# Designing a nanobody against a Flavobacterium DUF892 family protein

The target is a DUF892 family protein from Flavobacterium sp.

Target sequence: MITTKNNQPNQNKTDNSFQKHIESKNCNAFLDELIDIYNSEKNLNVTLPEMIKNAHDTETEKALTTHLKFTQEHIKRLEDFFVSINQPVN

Starting nanobody, numbered sequentially: QVQLVESGGGLVQAGGSLRLSCAASGFTSNNLIMHWYRQAPGKEREWVAAITVGSGVTHYADSVKGRFTISRDNAKNTVYLQMNSLKPEDTAVYYCNVLDLRSRTGARSYWGQGTQVTVSA

Backbone model:
Amino acid sequence: MITTKNNQPNQNKTDNSFQKHIESKNCNAFLDELIDIYNSEKNLNVTLPEMIKNAHDTETEKALTTHLKFTQEHIKRLEDFFVSINQPVN
Amino acid sequence: QVQLVESGGGLVQAGGSLRLSCAASGFTSNNLIMHWYRQAPGKEREWVAAITVGSGVTHYADSVKGRFTISRDNAKNTVYLQMNSLKPEDTAVYYCNVLDLRSRTGARSYWGQGTQVTVSA
């Protein structure tokens, strides 16, 4: 499983590496990266609805709406993950 | 002024790999979300993957997670889709789409012409 990261720091690694990195300092860097992603997604969740409301054409409105849906689903998955490891996101 | 050019499609056997490219030009904004969509014959166009310029946040459809990787060349507005472990159901025309979010009132979507991917059994 690969998280939705910009730089994909560990290309070709599988889900088994997640278990090990949670137990080490690599876990802290990974969590910091997820928090950065979360904050970016939260910001987009605030701005996309206004862009949708003001969209100039149907294709733009649909593309924005599609992306908002995936942004919101991603936020939910990240929040569930943080709860599962007792990491408050505030 | 805005141009999107897809390339890299072709015919490949199941289990194989292809790398698609979308070269984007004419954009002056860094506030872009770049997408791949695909459309199989007789089906509706479906979203595949997205990458947000700047933050680099990526999203994937469930059907392609773990097999496809979207990435971007930061020096140029070129987005890539690395497609591994290809299956016959991945056969489709793949389209590049760019959402230019430039402002809350000026957002605009652009489409490329598509590139054919055919995966034989």
């Amino acid at each position: 499983m690969i998280t939705t990261k910009n730089n994909q720091p560990n290309q070709n690694k599988t889900d088994n590496s997640f278990q090990k990195h949670i137990e080490s300092k690599n876990c802290n860097a990974f969590l910091d990266e997820l928090i950065d992603i979360y904050n970016s997604e939260k910001n987009l969740n605030v701005t996309l609805p206004e862009m949708i409301k003001n969209a100039h054409d149907t294709e733009t409105e649909k593309a924005l709406t599609t992306h908002l849906k995936f942004t919101q689903e991603h936020i939910k998955r990240l929040e569930d993950f943080f709860v599962s490891i007792n990491q408050p996101v505030n | 002024q805005v141009q999107l050019v897809e390339s890299g499609g072709g015919l490949v056997q199941a289990g194989g790999s292809l790398r698609l490219s979308c070269a984007a030009s004419g954009f002056t904004s860094n506030n872009l979300i770049m997408h791949w969509y695909r459309q199989a014959p007789g089906k509706e166009r479906e979203w595949v993957a997205a990458i947000t310029v700047g933050s680099g946040v990526t999203h994937y459809a469930d059907s392609v997670k773990g097999r496809f990787t979207i990435s971007r060349d930061n020096a140029k507005n070129t987005v890539y889709l690395q497609m591994n472990s290809l299956k016959p159901e991945d056969t489709a025309v793949y389209y590049c789409n760019v959402l230019d979010l430039r402002s809350r009132t000026g957002a605009r979507s652009y489409w490329g012409q598509g590139t054919q991917v055919t995966v034989s059994a």

All structures and binding effects here are model predictions, and experiments might show otherwise.

## The three CDR loops

Round 1. Binder I33 in CDR1 rests on target H67, and L101 in CDR3 on target M51. What does I33→V/L101→F do to the starting design, our reference?

Prediction: It is expected to hurt binding, and no reliable pose emerges. Valine may reach too little or phenylalanine may crowd its site, but the pairing hides which matters.

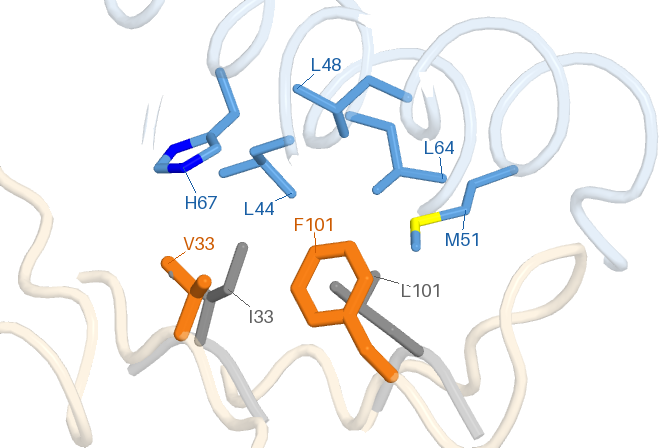
I33→V/L101→F near target L44, M51, L64 and H67, with old side chains gray, new ones orange and target residues blue. Only one of the repeated predictions is pictured each time, with dashes for its possible hydrogen bonds; the text goes by what most predictions agree on, which may be fewer bonds.

Round 2. In CDR2, S55 grazes target S40, while G56 has no steady partner. How does S55→L/G56→F compare?

Prediction: The variant is inferior by the score, with its placement uncertain. Two bulky hydrophobic groups may be hard to accommodate in this turn.

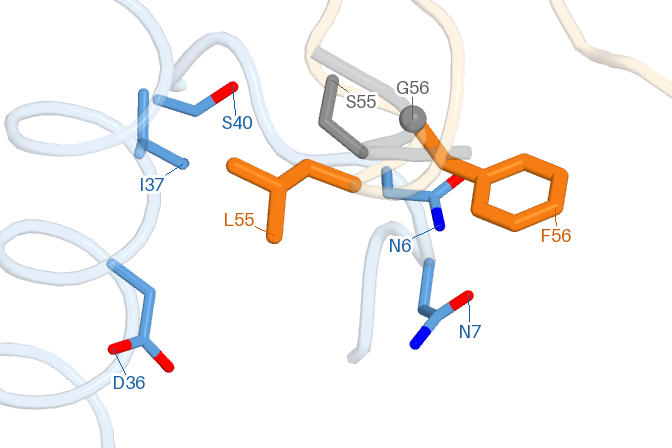
S55→L/G56→F laid onto the reference pose, near target D36, I37 and S40.

Round 3. Binder L101 and S103 both meet target M51, the serine only faintly. What follows from L101→I/S103→H?

Prediction: A weaker binder is expected. With no dependable pose, one can only suspect that leucine's shape suits the methionine better, or that histidine intrudes.

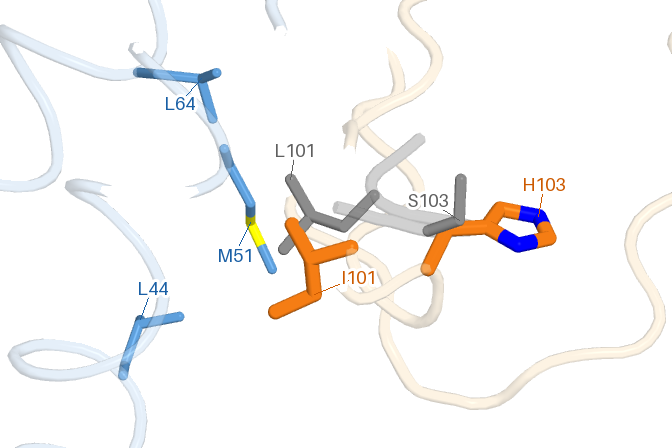
L101→I/S103→H near target L44, M51 and L64.

Round 4. T58 in CDR2 only brushes target H74. Does T58→A matter?

Prediction: This edit is predicted to impair binding, and the pose is unresolved. So faint a contact does not explain the loss; threonine may instead support the binder's own strand.

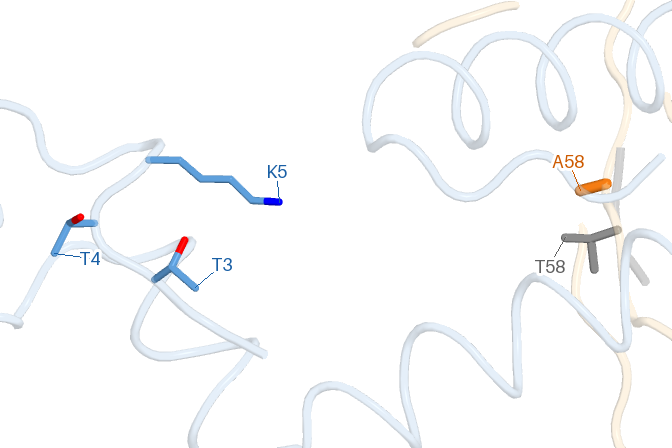
T58→A near target T3, T4 and K5.

Round 5. V57 in CDR2 sits against target I37 and E41, and R108 in CDR3 skims target H56 and T60. What about V57→L/R108→Q?

Prediction: The pair is expected to hurt, and cannot be placed with confidence. Either the longer leucine or the loss of arginine could be responsible.

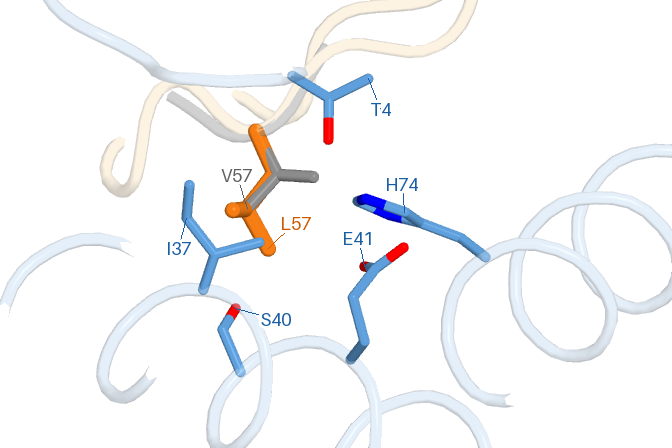
V57→L laid onto the reference pose, near target I37, S40, E41 and H74.

## CDR3 and its neighbouring loops

Round 6. L99 in CDR3 lies on target A63 and L64, while binder R108 lightly meets target H56 and T60. How does L99→P/R108→Y fare?

Prediction: It is far inferior by the score, without a credible pose. Proline removes a backbone hydrogen-bond donor and much of leucine's reach, a plausible cause, though tyrosine may contribute.

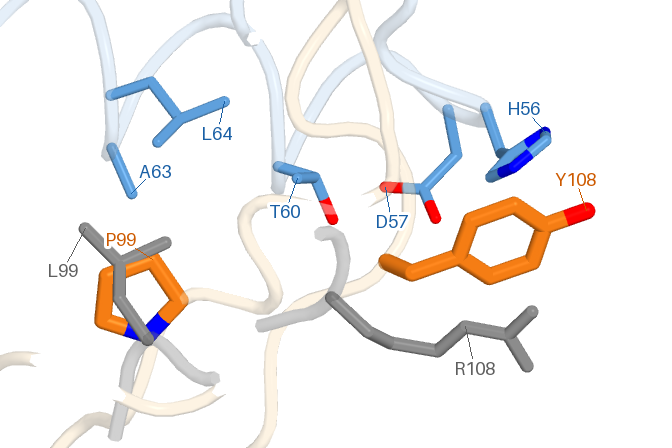
L99→P/R108→Y laid onto the reference pose, near target H56, T60, A63 and L64.

Round 7. Binder G56 has no lasting contact, and S103 hardly reaches target M51. What happens with G56→V/S103→I?

Prediction: Binding is predicted to suffer, and no clear arrangement appears. Both new residues branch close to the backbone, which could strain their loops.

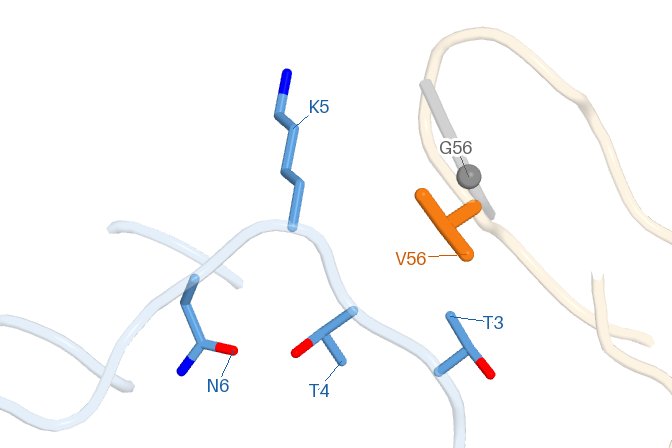
G56→V near target T3, T4, K5 and N6.

Round 8. A107 in CDR3 nestles against target L64, while binder G56 holds nothing steadily. What is the effect of G56→S/A107→N?

Prediction: The variant is expected to be a weaker binder, its pose in doubt. Polar asparagine may suit the leucine poorly. CDR2 may also need glycine's flexibility, although none of these three replacements of G56 stands alone.

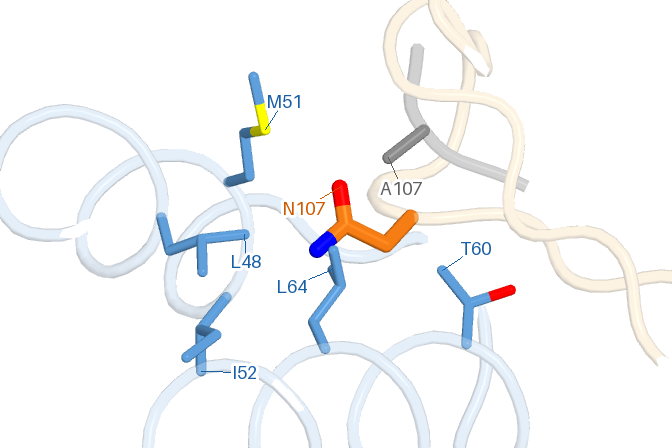
A107→N laid onto the reference pose, near target M51, T60 and L64.

Round 9. Binder I33 leans on target H67. T105 in CDR3 touches target N54 and makes a backbone hydrogen bond with target H56. Where does I33→Q/T105→L rank?

Prediction: It is inferior by the score and lacks a trustworthy pose. Glutamine may weaken hydrophobic packing, or leucine may fit poorly in polar surroundings. The starting design remains the reference.

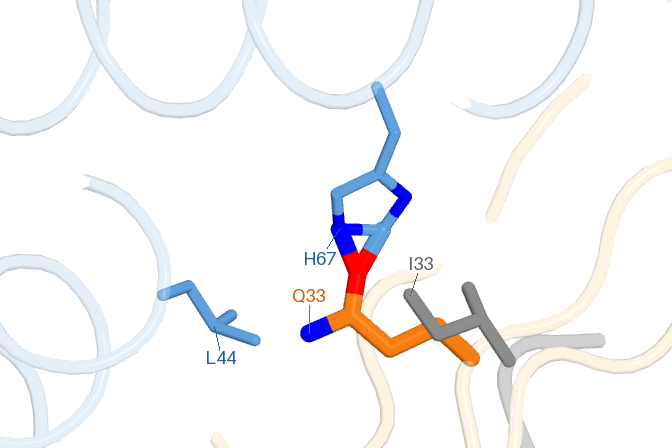
I33→Q near target L44 and H67.

## CDR1 and the target's helical face

Round 10. M34 in CDR1 makes no steady contact with the target. What does M34→T do?

Prediction: It is predicted to improve binding greatly, and becomes the reference. T34 has no steady contact either, so contacts do not explain the gain. This position usually points into a nanobody's core, and threonine may adjust how neighbouring I33 and H35 are presented.

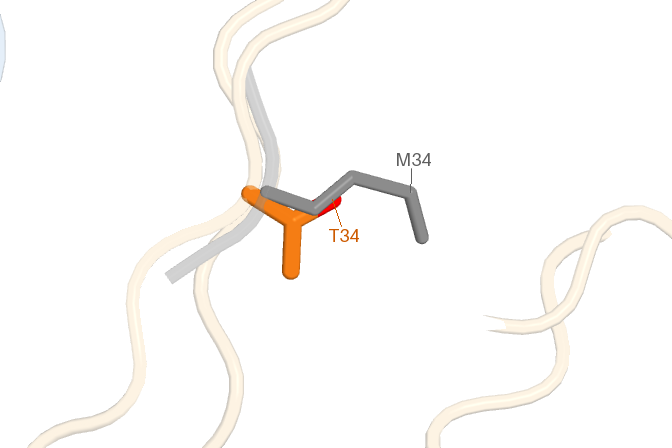
M34→T, with no target residue close enough to be drawn.

Round 11. Binder V57 rests on target I37 and E41. How does V57→L behave alone, with T34 in place?

Prediction: A much weaker binder is expected. Leucine keeps both partners and reaches target H74, while binder H59 loses its packing on H74 and its hydrogen bond to target E41. Binder H35, A50 and T52 gain contacts with target T66, F70 and H67, respectively, but evidently do not compensate. The longer side chain probably displaces H59.

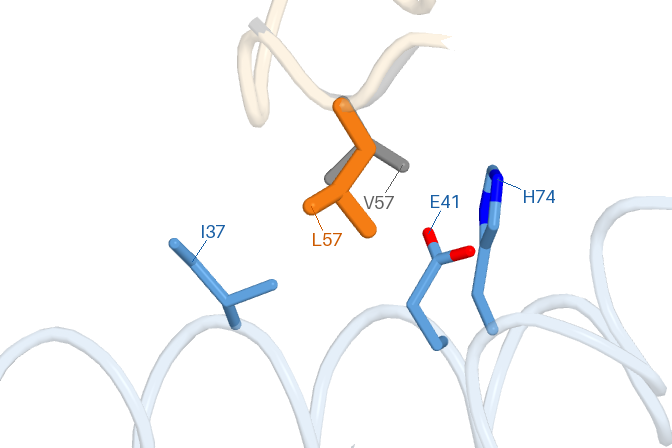
V57→L near target I37, E41 and H74, with the old binder laid onto the new pose.

Round 12. H35 in CDR1 both packs against and hydrogen-bonds to target H67. S109 in CDR3 touches target T60 and makes a backbone hydrogen bond with it. What comes of H35→E/S109→T?

Prediction: The pair is expected to hurt badly. Both hydrogen bonds survive, but the packing on H67 and T60 goes. Binder T109 and W111 engage target E59 and A107 bonds to target H56, while binder W47 leaves target T66 and R104 stops packing on target T47 and E50. Losing the histidine ring may be costly, though threonine could share the blame.

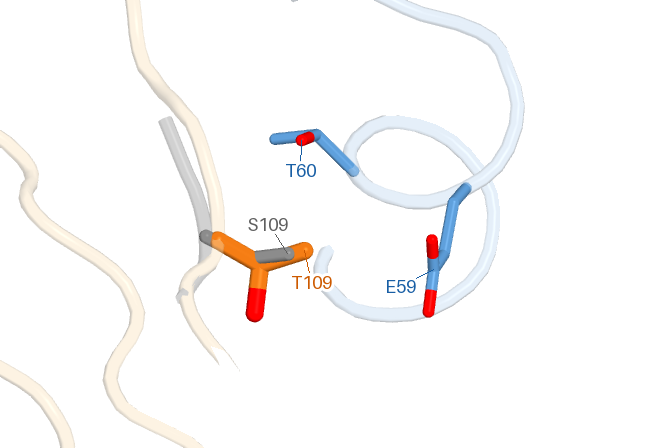
S109→T near target E59 and T60, with the old binder laid onto the new pose.

## The tip and flanks of CDR3

Round 13. Binder R104 packs against target T47 and E50, forms a salt bridge with E50, and has a backbone hydrogen bond with target N54. Binder T105 touches N54 and bonds to target H56. How does R104→E/T105→H compare?

Prediction: It is superior by the score and is carried forward as the reference. E104 has no steady partner, and H105 only grazes N54 and H56. However, binder L101 gains target L64, R102 gains target M51, and A107 forms a backbone-to-backbone hydrogen bond with H56. Binder W47 and S109 lose packing on target T66 and T60, respectively. Releasing the tip may let CDR3 settle on the hydrophobic patch, but neither edit can be credited alone.

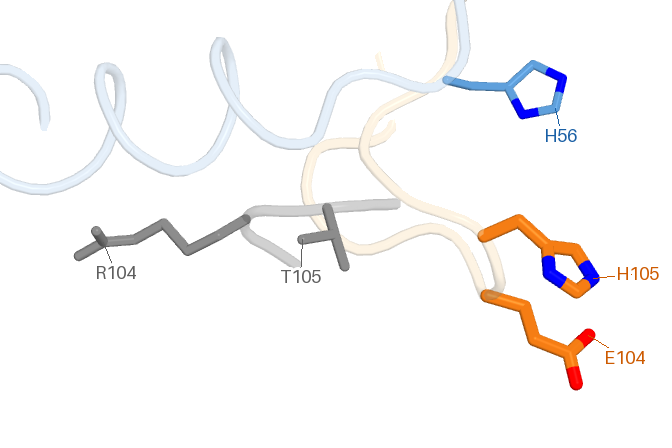
R104→E/T105→H near target H56, with the old binder laid onto the new pose.

Round 14. Binder V57 contacts target I37 and E41, and R108 now lies against target H56. What does V57→L/R108→G bring?

Prediction: It is predicted to impair binding severely, leaving no convincing pose. Leucine may crowd its neighbour as in round 11, and glycine offers no side chain to H56.

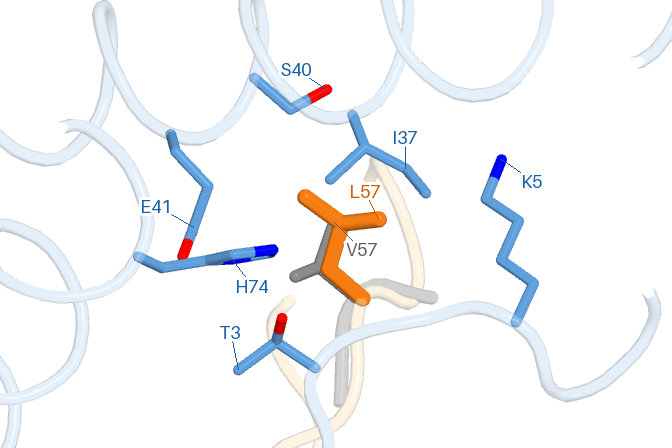
V57→L laid onto the reference pose, near target I37, S40, E41 and H74.

Round 15. In CDR3, R102 rests on target M51, and G106 skirts target N54 and H56. What is the result of R102→K/G106→A?

Prediction: The variant is expected to be a weaker binder. The pose shifts, and neither new residue holds a steady contact. Binder L101 leaves target L64, and A107 and R108 lose target H56. Binder W47, E104 and H105 pick up target T66, E50 and N54, respectively. This largely undoes round 13's rearrangement, suggesting that it depends on arginine, glycine or both.

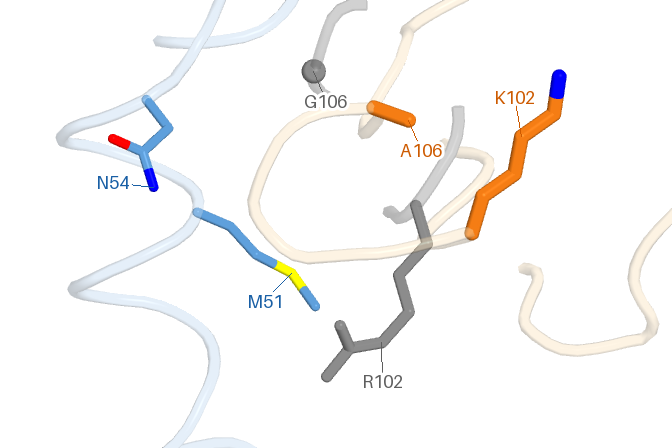
R102→K/G106→A near target M51 and N54.

Round 16. Binder R102 lies on target M51, and S109 hydrogen-bonds to target T60, partly through backbone. How does R102→I/S109→Q fare?

Prediction: It is far inferior by the score, with no reliable placement. Isoleucine may lack arginine's reach, and glutamine may be too long for serine's site.

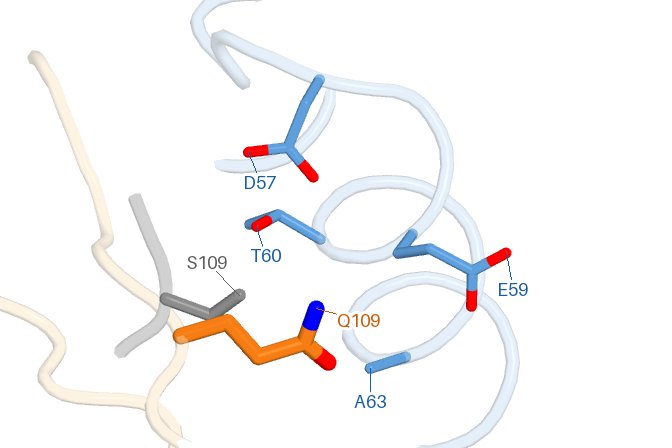
S109→Q near target D57, E59, T60 and A63.

## What this target wants

The best design, from round 13, carries M34→T/R104→E/T105→H. It is expected to be a much stronger binder than the start, with a moderately confident interface.

Its sequence: QVQLVESGGGLVQAGGSLRLSCAASGFTSNNLITHWYRQAPGKEREWVAAITVGSGVTHYADSVKGRFTISRDNAKNTVYLQMNSLKPEDTAVYYCNVLDLRSEHGARSYWGQGTQVTVSA

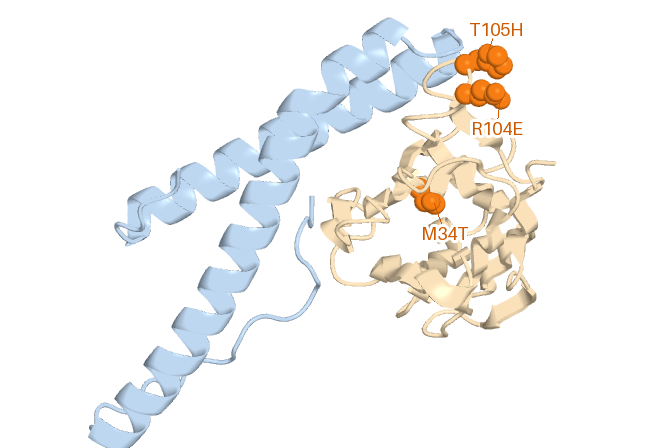
The final complex, target pale blue and binder pale orange, with side chains that differ from the start as orange spheres.

The predictions favor hydrophobic packing on the target's helices: binder I33 on target L44 and H67, W47 on F70, and compact V57 on I37 and E41. In CDR3, they favor leucines at 99 and 101 covering target A63, L64 and M51, with long R102 also on M51.

Polar contacts accompany this packing. Binder histidines 35 and 59 hydrogen-bond to target H67 and E41, with H59 also resting on target F70 and H74. Binder A107 and R108 hold target H56, small S109 bonds to target T60, and W111 to target E59. Threonine is favored at binder position 34 despite making no steady contact, and the E104/H105 pair outranks a tip with a salt bridge to target E50.

The predictions argue most directly against leucine at binder position 57 and alanine at 58. Proline at 99, larger residues at 109 and replacements for G56 or the other packing residues also look unfavorable, though that evidence comes only from paired edits.